# Fitting a nanobody to the helix and strand of an archaeal ubiquitin-like domain

The site on this target, an archaeal ubiquitin-like domain-containing protein, posed a problem of mixed chemistry. A helix displayed leucine, alanine and valine among charged side chains, a nearby strand added aromatic rings, and the loop after the helix carried arginine and lysine. A binder had to accommodate both nonpolar groups, which tend to avoid water, and charges, which are costly to remove from it.

Target sequence: MANQVTVNLKTTKGDWETTFQKSTRVKDVILALKVRFRLPKDSKFTLYNQTLPEIDFEPDRALVNYNVKDGDILVLKEVI

Starting nanobody (VHH) sequence: EVQLVESGGGLVQAGGSLRLSCVASGITIDDNLMAWYRQPPGNERDWVATILDRRELYADSVKGRFTVSRDNAKNTLYLQMNSLEPEDTATYYCWDYDDYIWGQGTLVTVSS

Backbone model:
């Protein structure tokens, strides 16, 4: 029984394929990226699925709330 | 004064094991986002492992061989390194992301 999802995370500092629980909140995915790539602590980021680039994920929602599936490409975008 | 101090490095043969410690003082590391990095000779620091809340994340090159853990009572972060390979030779650094503090590093040398 799989409650996990494997995603391809894209950032300006690199790409990372990894697995999260579907219940993982978007803010925690962003924090994992900030550590992995040493992104600035005070910078703000959003995450979106490459297939729907106009929909920014809300930080308190889970990956499952956005129907994220294995192999999806999630892109990290800095908020100005 | 806030410090992270790594220890446990040394010379080990390939296939061996080491356990690194990172002792924090001046702060409590409970629930902090903490990570291990390593810097191979002549290269930049590479991410090794992250501990975030109750999740552990690993670089592909160490997955299955390394385990990150935390002992809150000792205010200490650990990295258990098994099945060591010469490519694991590096200075290993503890990083507290929440406080943006690095340790001074501990050298691990893996000989074939």
């Amino acid at each position: 029984m799989a409650n996990q999802v494997t995603v391809n995370l894209k950032t300006t500092k690199g790409d990372w394929e990894t697995t999260f629980q579907k219940s993982t909140r978007v803010k925690d995915v962003i924090l994992a990226l900030k550590v992995r790539f040493r992104l600035p602590k005070d910078s703000k980021f959003t995450l979106y699925n490459q297939t729907l680039p106009e929909i920014d994920f809300e930080p308190d929602r889970a990956l499952v709330n956005y129907n994220v599936k294995d192999g999806d490409i999630l892109v990290l975008k800095e908020v100005i | 004064e806030v410090q992270l101090v790594e220890s446990g490095g040394g010379l080990v043969q390939a296939g061996g094991s080491l356990r690194l410690s990172c002792v924090a003082s001046g702060i409590t590391i409970d629930d902090n986002l903490m990570a291990w990095y390593r810097q191979p000779p002549g290269n930049e620091r590479d991410w090794v492992a992250t501990i975030l809340d109750r999740r552990e994340l690993y670089a592909d090159s160490v997955k299955g061989r390394f385990t990150v853990s935390r002992d809150n009572a000792k205010n200490t972060l650990y990295l258990q390194m098994n099945s060591l390979e010469p490519e694991d030779t590096a200075t290993y650094y503890c990083w507290d992301y929440d406080d943006y503090i690095w340790g001074q590093g501990t050298l691990v040398t893996v000989s074939s």

All structures and binding effects described here were computed, and none was measured in an experiment. Residues are numbered sequentially along each chain, without an antibody numbering scheme. Each variant was made from, and compared with, the best design so far.

In the starting model, the binder's Leu33, Thr50, Trp95 and Tyr97 gathered around Val35 of the target helix. Binder Arg55 and Leu57 met the strand at target Phe20 and Trp16, respectively. From the binder's framework, Trp47 touched target Trp16 and Arg36, while Tyr37 and Trp102 lay against target Arg38.

## CDR1 and CDR2 along the strand and helix

R55M, in CDR2, was predicted to boost binding greatly. Both the old arginine and the new methionine rested on target Phe20. Methionine is similarly flexible but uncharged, so it probably covered the ring without the cost of partly burying a charge. Elsewhere, binder Leu33 and Tyr97 gained target Leu31, and binder Leu57 reached Phe20, while binder Thr50 left target Val35 and binder Trp95 left target Arg38. This variant became the best design so far.

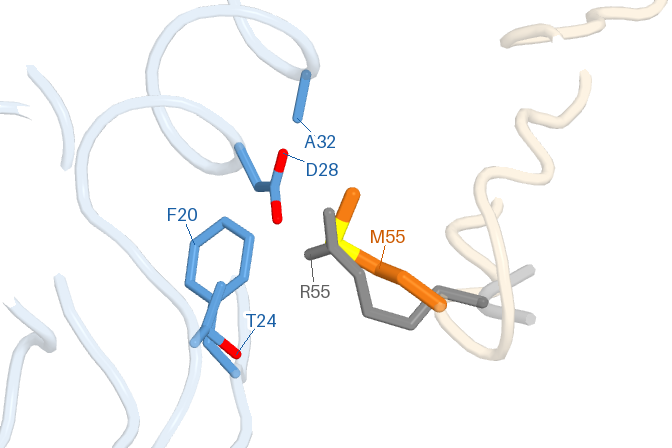
R55M is shown with the old side chain in gray, the new one in orange, and target Phe20, Thr24, Asp28 and Ala32 in blue. These views use one predicted model apiece and draw its polar contacts as dashes; the text counts only contacts that most of the models share.

With L33R, in CDR1, predicted binding was essentially unchanged. Arginine touched target Leu31 and Val35 as leucine had, perhaps because its hydrocarbon stem could stand in for a nonpolar side chain. Nearby contacts shifted, including a new hydrogen bond from binder Tyr37 to the backbone of target Arg36, without net benefit. The binder kept Leu33.

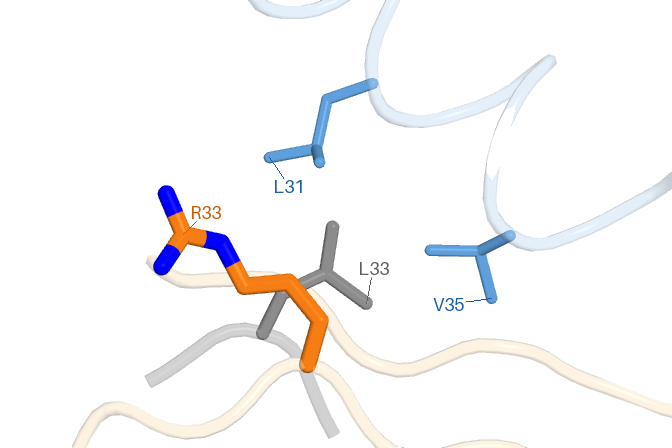
L33R is shown beside target Leu31 and Val35.

Pairing T50I in CDR2 with D99T in CDR3 sharply reduced predicted binding. Binder Thr50 had only grazed target Val35, whereas isoleucine pressed against target Ala32, Val35 and Arg36. Binder position 99 made no lasting contact in either form. Crowding at the helix or an indirect effect on CDR3 could have been responsible, but the changes were not tested separately, and both were dropped.

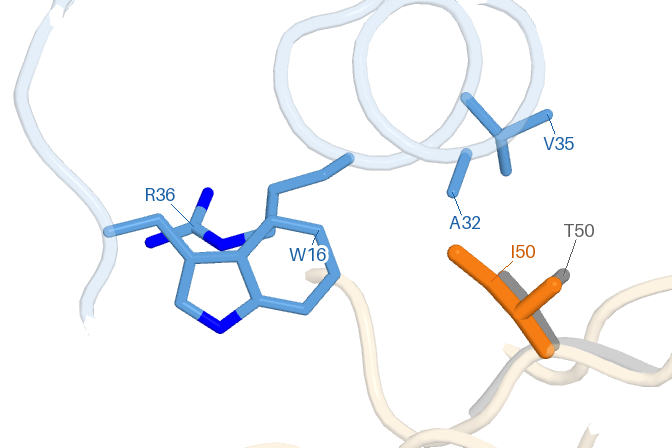
T50I is shown with target Trp16, Ala32, Val35 and Arg36.

The CDR2 variant M55Y was far inferior by the score. Methionine had lain on target Phe20, but tyrosine met target Thr24 and Asp28 instead, and binder Tyr97 lost target Leu31. The rigid ring apparently could not settle where the flexible chain had, exchanging a nonpolar partner for polar ones. Met55 stayed in the binder.

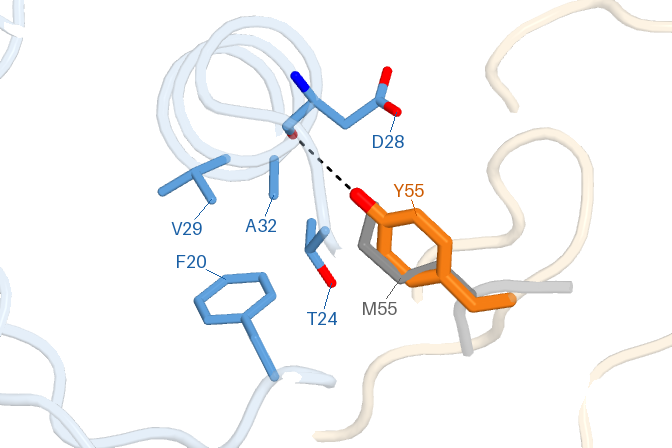
M55Y is shown among target Phe20, Thr24, Asp28, Val29 and Ala32.

## CDR3 at the end of the helix

Y97W, in CDR3, left predicted binding about the same. Tryptophan preserved the tyrosine's contacts with target Leu31, Val35 and Lys41, and added target Lys34 and a backbone hydrogen bond to Lys41. There seemed to be room for a larger ring, but the extra contacts brought no clear advantage, and the change was not kept.

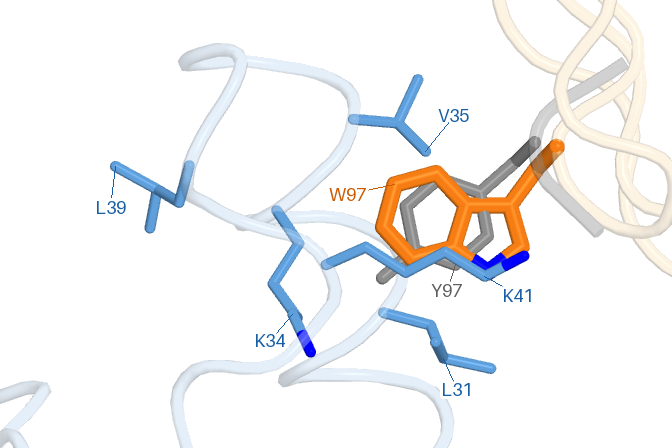
Y97W is shown with target Leu31, Lys34, Val35, Leu39 and Lys41.

At the same position, Y97Q was predicted to diminish binding. Glutamine held on to target Leu31 but gave up Val35 and Lys41. The backbone hydrogen bond from binder Asp98 to target Lys41 also disappeared, as did the contact of binder Leu57 with target Phe20. A narrow polar side chain probably could not replace the broad face of a ring, and tyrosine was retained.

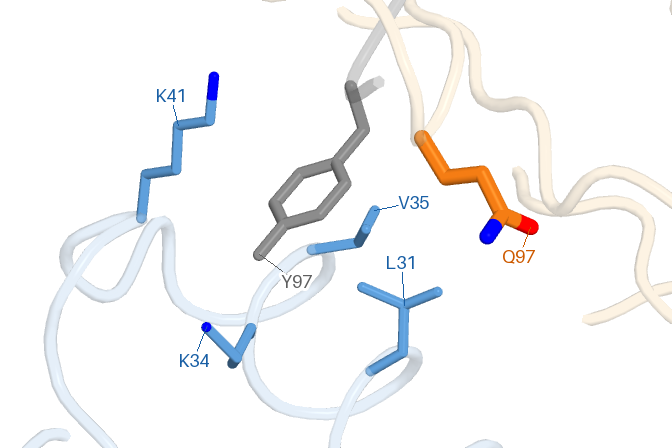
Y97Q is shown near target Leu31, Lys34, Val35 and Lys41.

## The helix face and its flanks

Predicted binding was reduced by L33Y in CDR1. Leucine had touched target Leu31 and Val35, while tyrosine touched only Leu31. The surrounding contacts shifted just as they had with the neutral L33R, which suggests that the bulky ring itself fitted poorly against the helix. The variant was set aside.

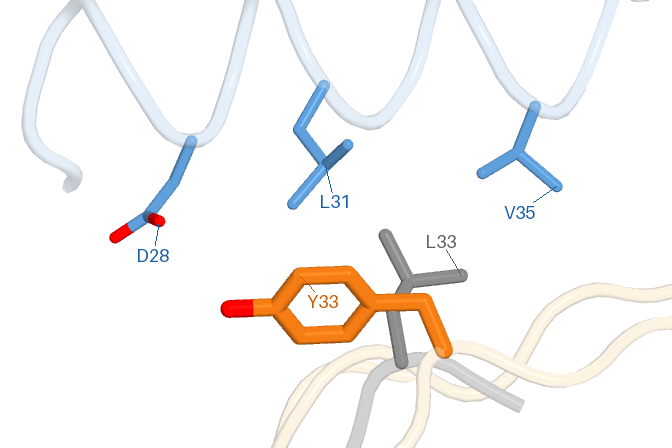
L33Y is shown with target Asp28, Leu31 and Val35.

L57I, in CDR2, was inferior by the score. Both isomers lay against target Trp16 and Phe20. Binder Thr50, Leu52 and Trp95 gained contacts, while binder Tyr97 lost target Leu31, so the contacts offered no clear explanation. Isoleucine branches closer to the backbone, which may have been awkward here, and leucine stayed.

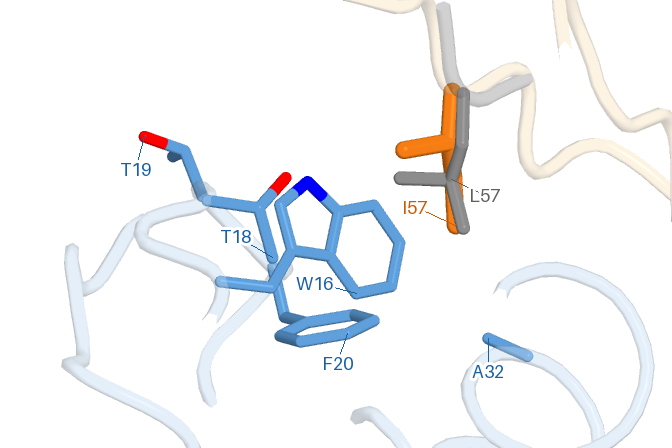
L57I is shown beside target Trp16, Thr18, Thr19, Phe20 and Ala32.

When Y97F and Y100D were made together in CDR3, predicted binding was about unchanged. Phenylalanine kept target Leu31, Val35 and Lys41, adding target Lys34 and a backbone hydrogen bond to Lys41. Binder Tyr100 had leaned on that same Lys41, whereas aspartate found no stable partner. The changes may each have been neutral or may have offset one another, and the best design so far stood.

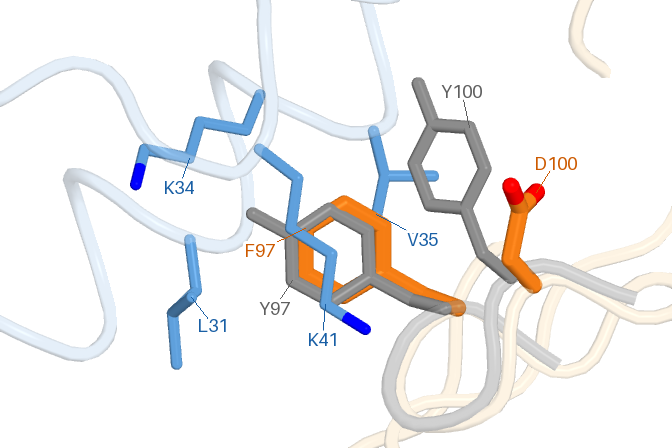
Y97F and Y100D are shown with target Leu31, Lys34, Val35 and Lys41.

Y97D was predicted to diminish binding severely. The CDR3 tyrosine had covered target Leu31, Val35 and Lys41, but aspartate merely brushed Leu31, and binder Asp98 lost its backbone hydrogen bond to target Lys41. Although an acid might look attractive near lysines, this position appeared to depend more on covering nonpolar surface, including the lysine's stem. The change was discarded.

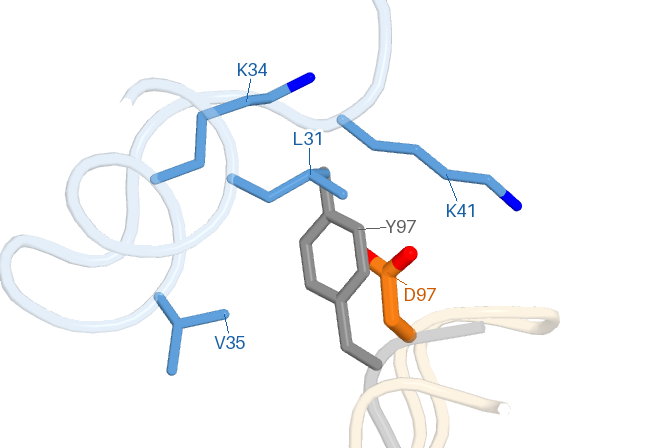
Y97D is shown near target Leu31, Lys34, Val35 and Lys41.

With L33I, in CDR1, predicted binding was improved. Isoleucine kept target Leu31 and released Val35, which binder Thr50 now touched. Binder Leu52 gained target Leu31 and Ala32, while binder Tyr97 lost Leu31. Releasing Val35 could not alone explain the gain, since L33Y had also done so. More plausibly, the compact branched side chain let CDR2 settle against the helix. The variant, carrying R55M and L33I, became the best design so far.

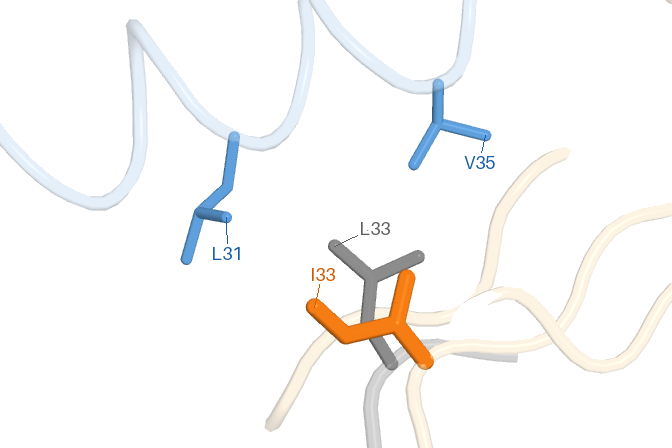
L33I is shown beside target Leu31 and Val35.

## CDR2 over the strand, and the periphery of CDR1

L57Y, in CDR2, greatly reduced predicted binding. Tyrosine maintained the leucine's contacts with target Trp16 and Phe20 and added Ala32. However, binder Met55 lost target Phe20, and binder Tyr97 lost target Lys41. The longer side chain may have disturbed its neighbours while placing a hydroxyl in nonpolar surroundings. It was not adopted.

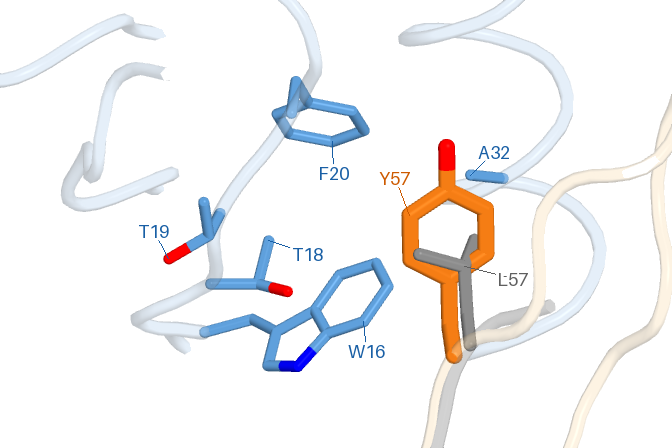
L57Y is shown with target Trp16, Thr18, Thr19, Phe20 and Ala32.

The variant combining L57E in CDR2 with D98E in CDR3 was far inferior by the score. Binder Glu57 still touched target Trp16 and Phe20 and formed a hydrogen bond to target Thr18, while binder Glu98 preserved the backbone bond to target Lys41. Binder Tyr97 also gained a hydrogen bond to target Lys34. Burying a carboxylate against aromatic rings may have cost more than these bonds returned, although a contribution from D98E could not be excluded. Neither change was kept.

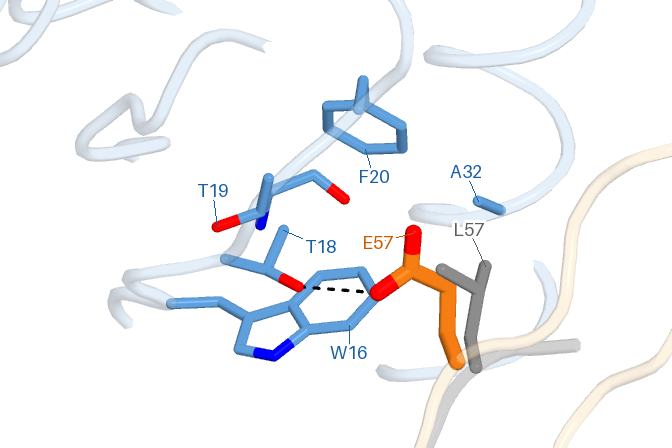
L57E is shown among target Trp16, Thr18, Thr19, Phe20 and Ala32.

Predicted binding was effectively unchanged by T28I in CDR1. Neither threonine nor isoleucine made a persistent contact with the target, so the added nonpolar surface presumably had nothing to cover. The binder kept its threonine.

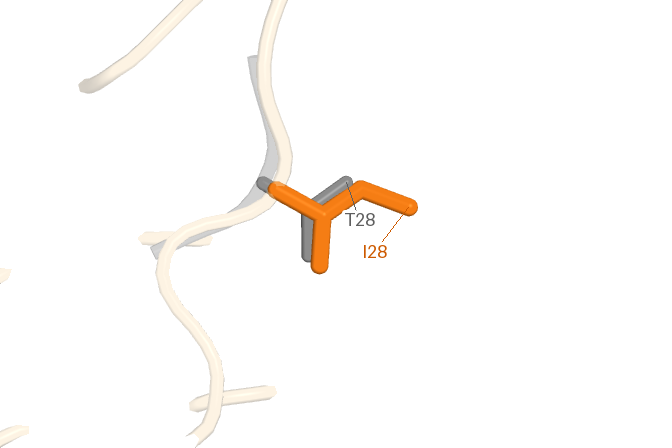
T28I is shown with no target residue close enough to be drawn.

The CDR2 change L57I, now made alongside binder Ile33, was predicted to diminish binding. Isoleucine kept target Trp16 but exchanged Phe20 for Ala32, and binder Met55 lost a contact with target Thr24. A setback in both backgrounds suggested that shape mattered here as well as hydrophobicity. Leucine again remained.

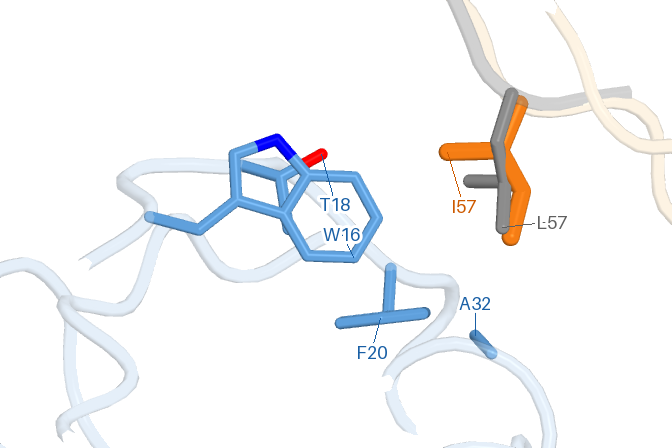
L57I is shown with target Trp16, Thr18, Phe20 and Ala32.

Together, N32H in CDR1 and L57F in CDR2 left predicted binding about the same. Binder position 32 had no consistent contact before or after. Phenylalanine kept target Trp16 and Phe20 and added Ala32, while binder Met55 lost Phe20, all as with L57Y. That resemblance pointed to the hydroxyl as the likely liability of tyrosine, though N32H might have masked a cost of the ring. The pair was not carried forward.

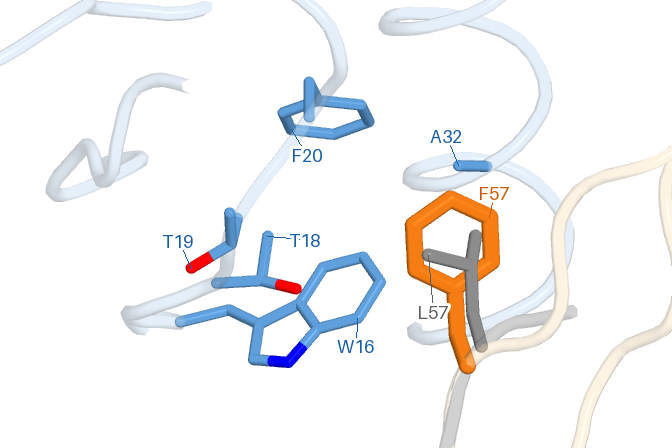
L57F is shown beside target Trp16, Thr18, Thr19, Phe20 and Ala32.

## The two ends of the helix

Y97N, in CDR3, reduced predicted binding. In the best design so far, tyrosine lay against target Lys34, Val35 and Lys41, with a backbone hydrogen bond to Lys41. Asparagine retained only Val35. Binder Trp95 also lost target Val35 and Arg38, and binder Asp98 lost its bond to target Lys41. As with glutamine and aspartate, removing the ring seemed to loosen the surrounding loop, and the change was dropped.

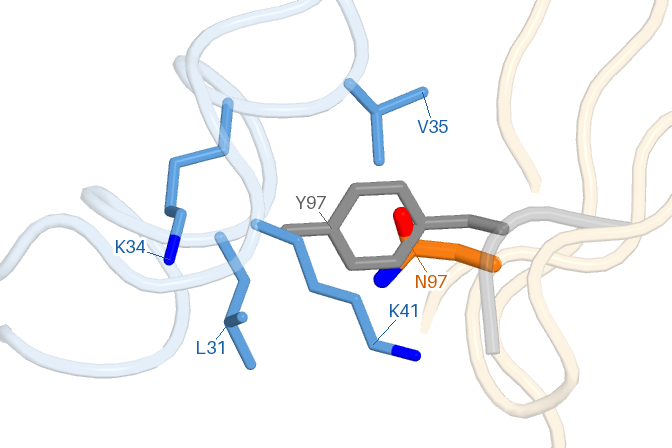
Y97N is shown near target Leu31, Lys34, Val35 and Lys41.

The CDR2 variant L52Y was inferior by the score. Leucine had fitted against target Asp28, Leu31 and Ala32. Tyrosine kept the first two and formed a hydrogen bond to Asp28, but it lost Ala32, and binder Met55 lost target Thr24. A hydrogen bond made in competition with water may not have repaid the poorer fit, and leucine was retained.

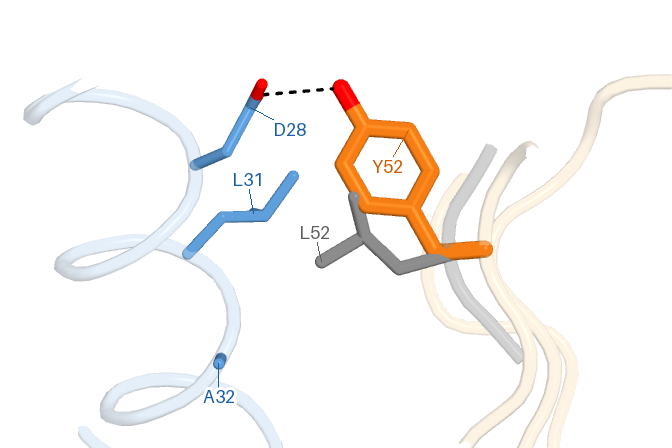
L52Y is shown with target Asp28, Leu31 and Ala32.

The CDR3 pair Y97F and Y100D, now made alongside binder Ile33, was predicted to boost binding. Phenylalanine kept target Lys34, Val35 and Lys41 but lacked the tyrosine's backbone hydrogen bond, and binder position 100 again lost its contact with target Lys41. These contacts did not explain the gain. Shedding a hydroxyl or adding negative charge near a basic region might have helped, but neither change could be credited alone. Both were kept, and their earlier neutral result suggested that their value depended on the residue at binder position 33.

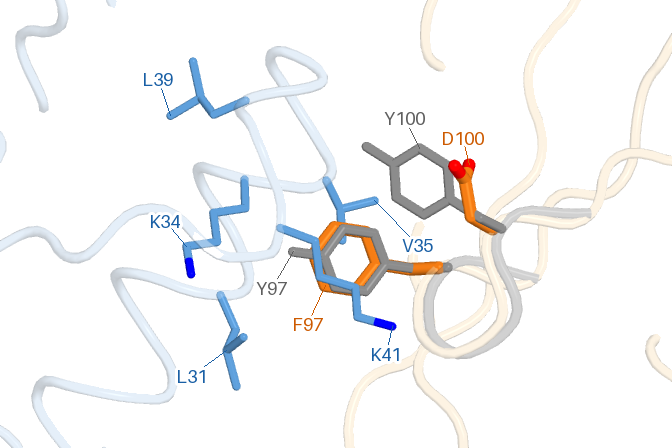
Y97F and Y100D are shown with target Leu31, Lys34, Val35, Leu39 and Lys41.

## The whole interface

The best design overall carried L33I, R55M, Y97F and Y100D. It was far superior to the starting nanobody by the score, and its interface was predicted with confidence.

Final nanobody sequence: EVQLVESGGGLVQAGGSLRLSCVASGITIDDNIMAWYRQPPGNERDWVATILDRMELYADSVKGRFTVSRDNAKNTLYLQMNSLEPEDTATYYCWDFDDDIWGQGTLVTVSS

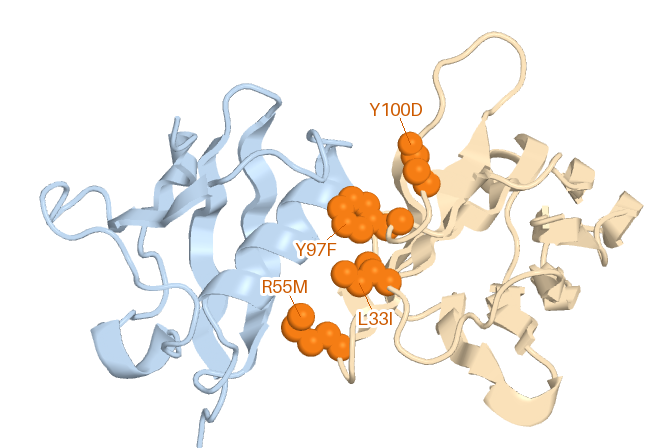
The final complex is shown with the target in pale blue, the binder in pale orange, and the side chains that differ from the start as orange spheres.

The predictions favored a binder that covered the target's strand and helix with closely fitting nonpolar side chains. At the strand, they preferred flexible methionine at binder position 55, against target Phe20, and leucine at 57, across target Trp16 and Phe20, with phenylalanine tolerated at 57 in a paired change. At the helix, they preferred isoleucine at binder position 33, on target Leu31, and leucine at 52, reaching target Ala32.

Binder position 97 needed an aromatic ring against target Lys34, Val35 and Lys41. Phenylalanine, tyrosine and tryptophan all served, and each preserved the backbone hydrogen bond from binder Asp98 to target Lys41. The binder's Tyr37, Trp47, Trp95 and Trp102 completed the interface around target Trp16, Val35, Arg36 and Arg38, although they were never varied.

The predictions disfavored smaller polar residues at binder position 97, tyrosine at 33, 52, 55 or 57, and isoleucine at 57. Isoleucine at 50 and glutamate at 57 were also suspect, though each was seen only in a pair. Extra contacts and hydrogen bonds were unreliable guides to predicted binding, which appeared to depend more on matching each side chain's shape to the target and to its own neighbours.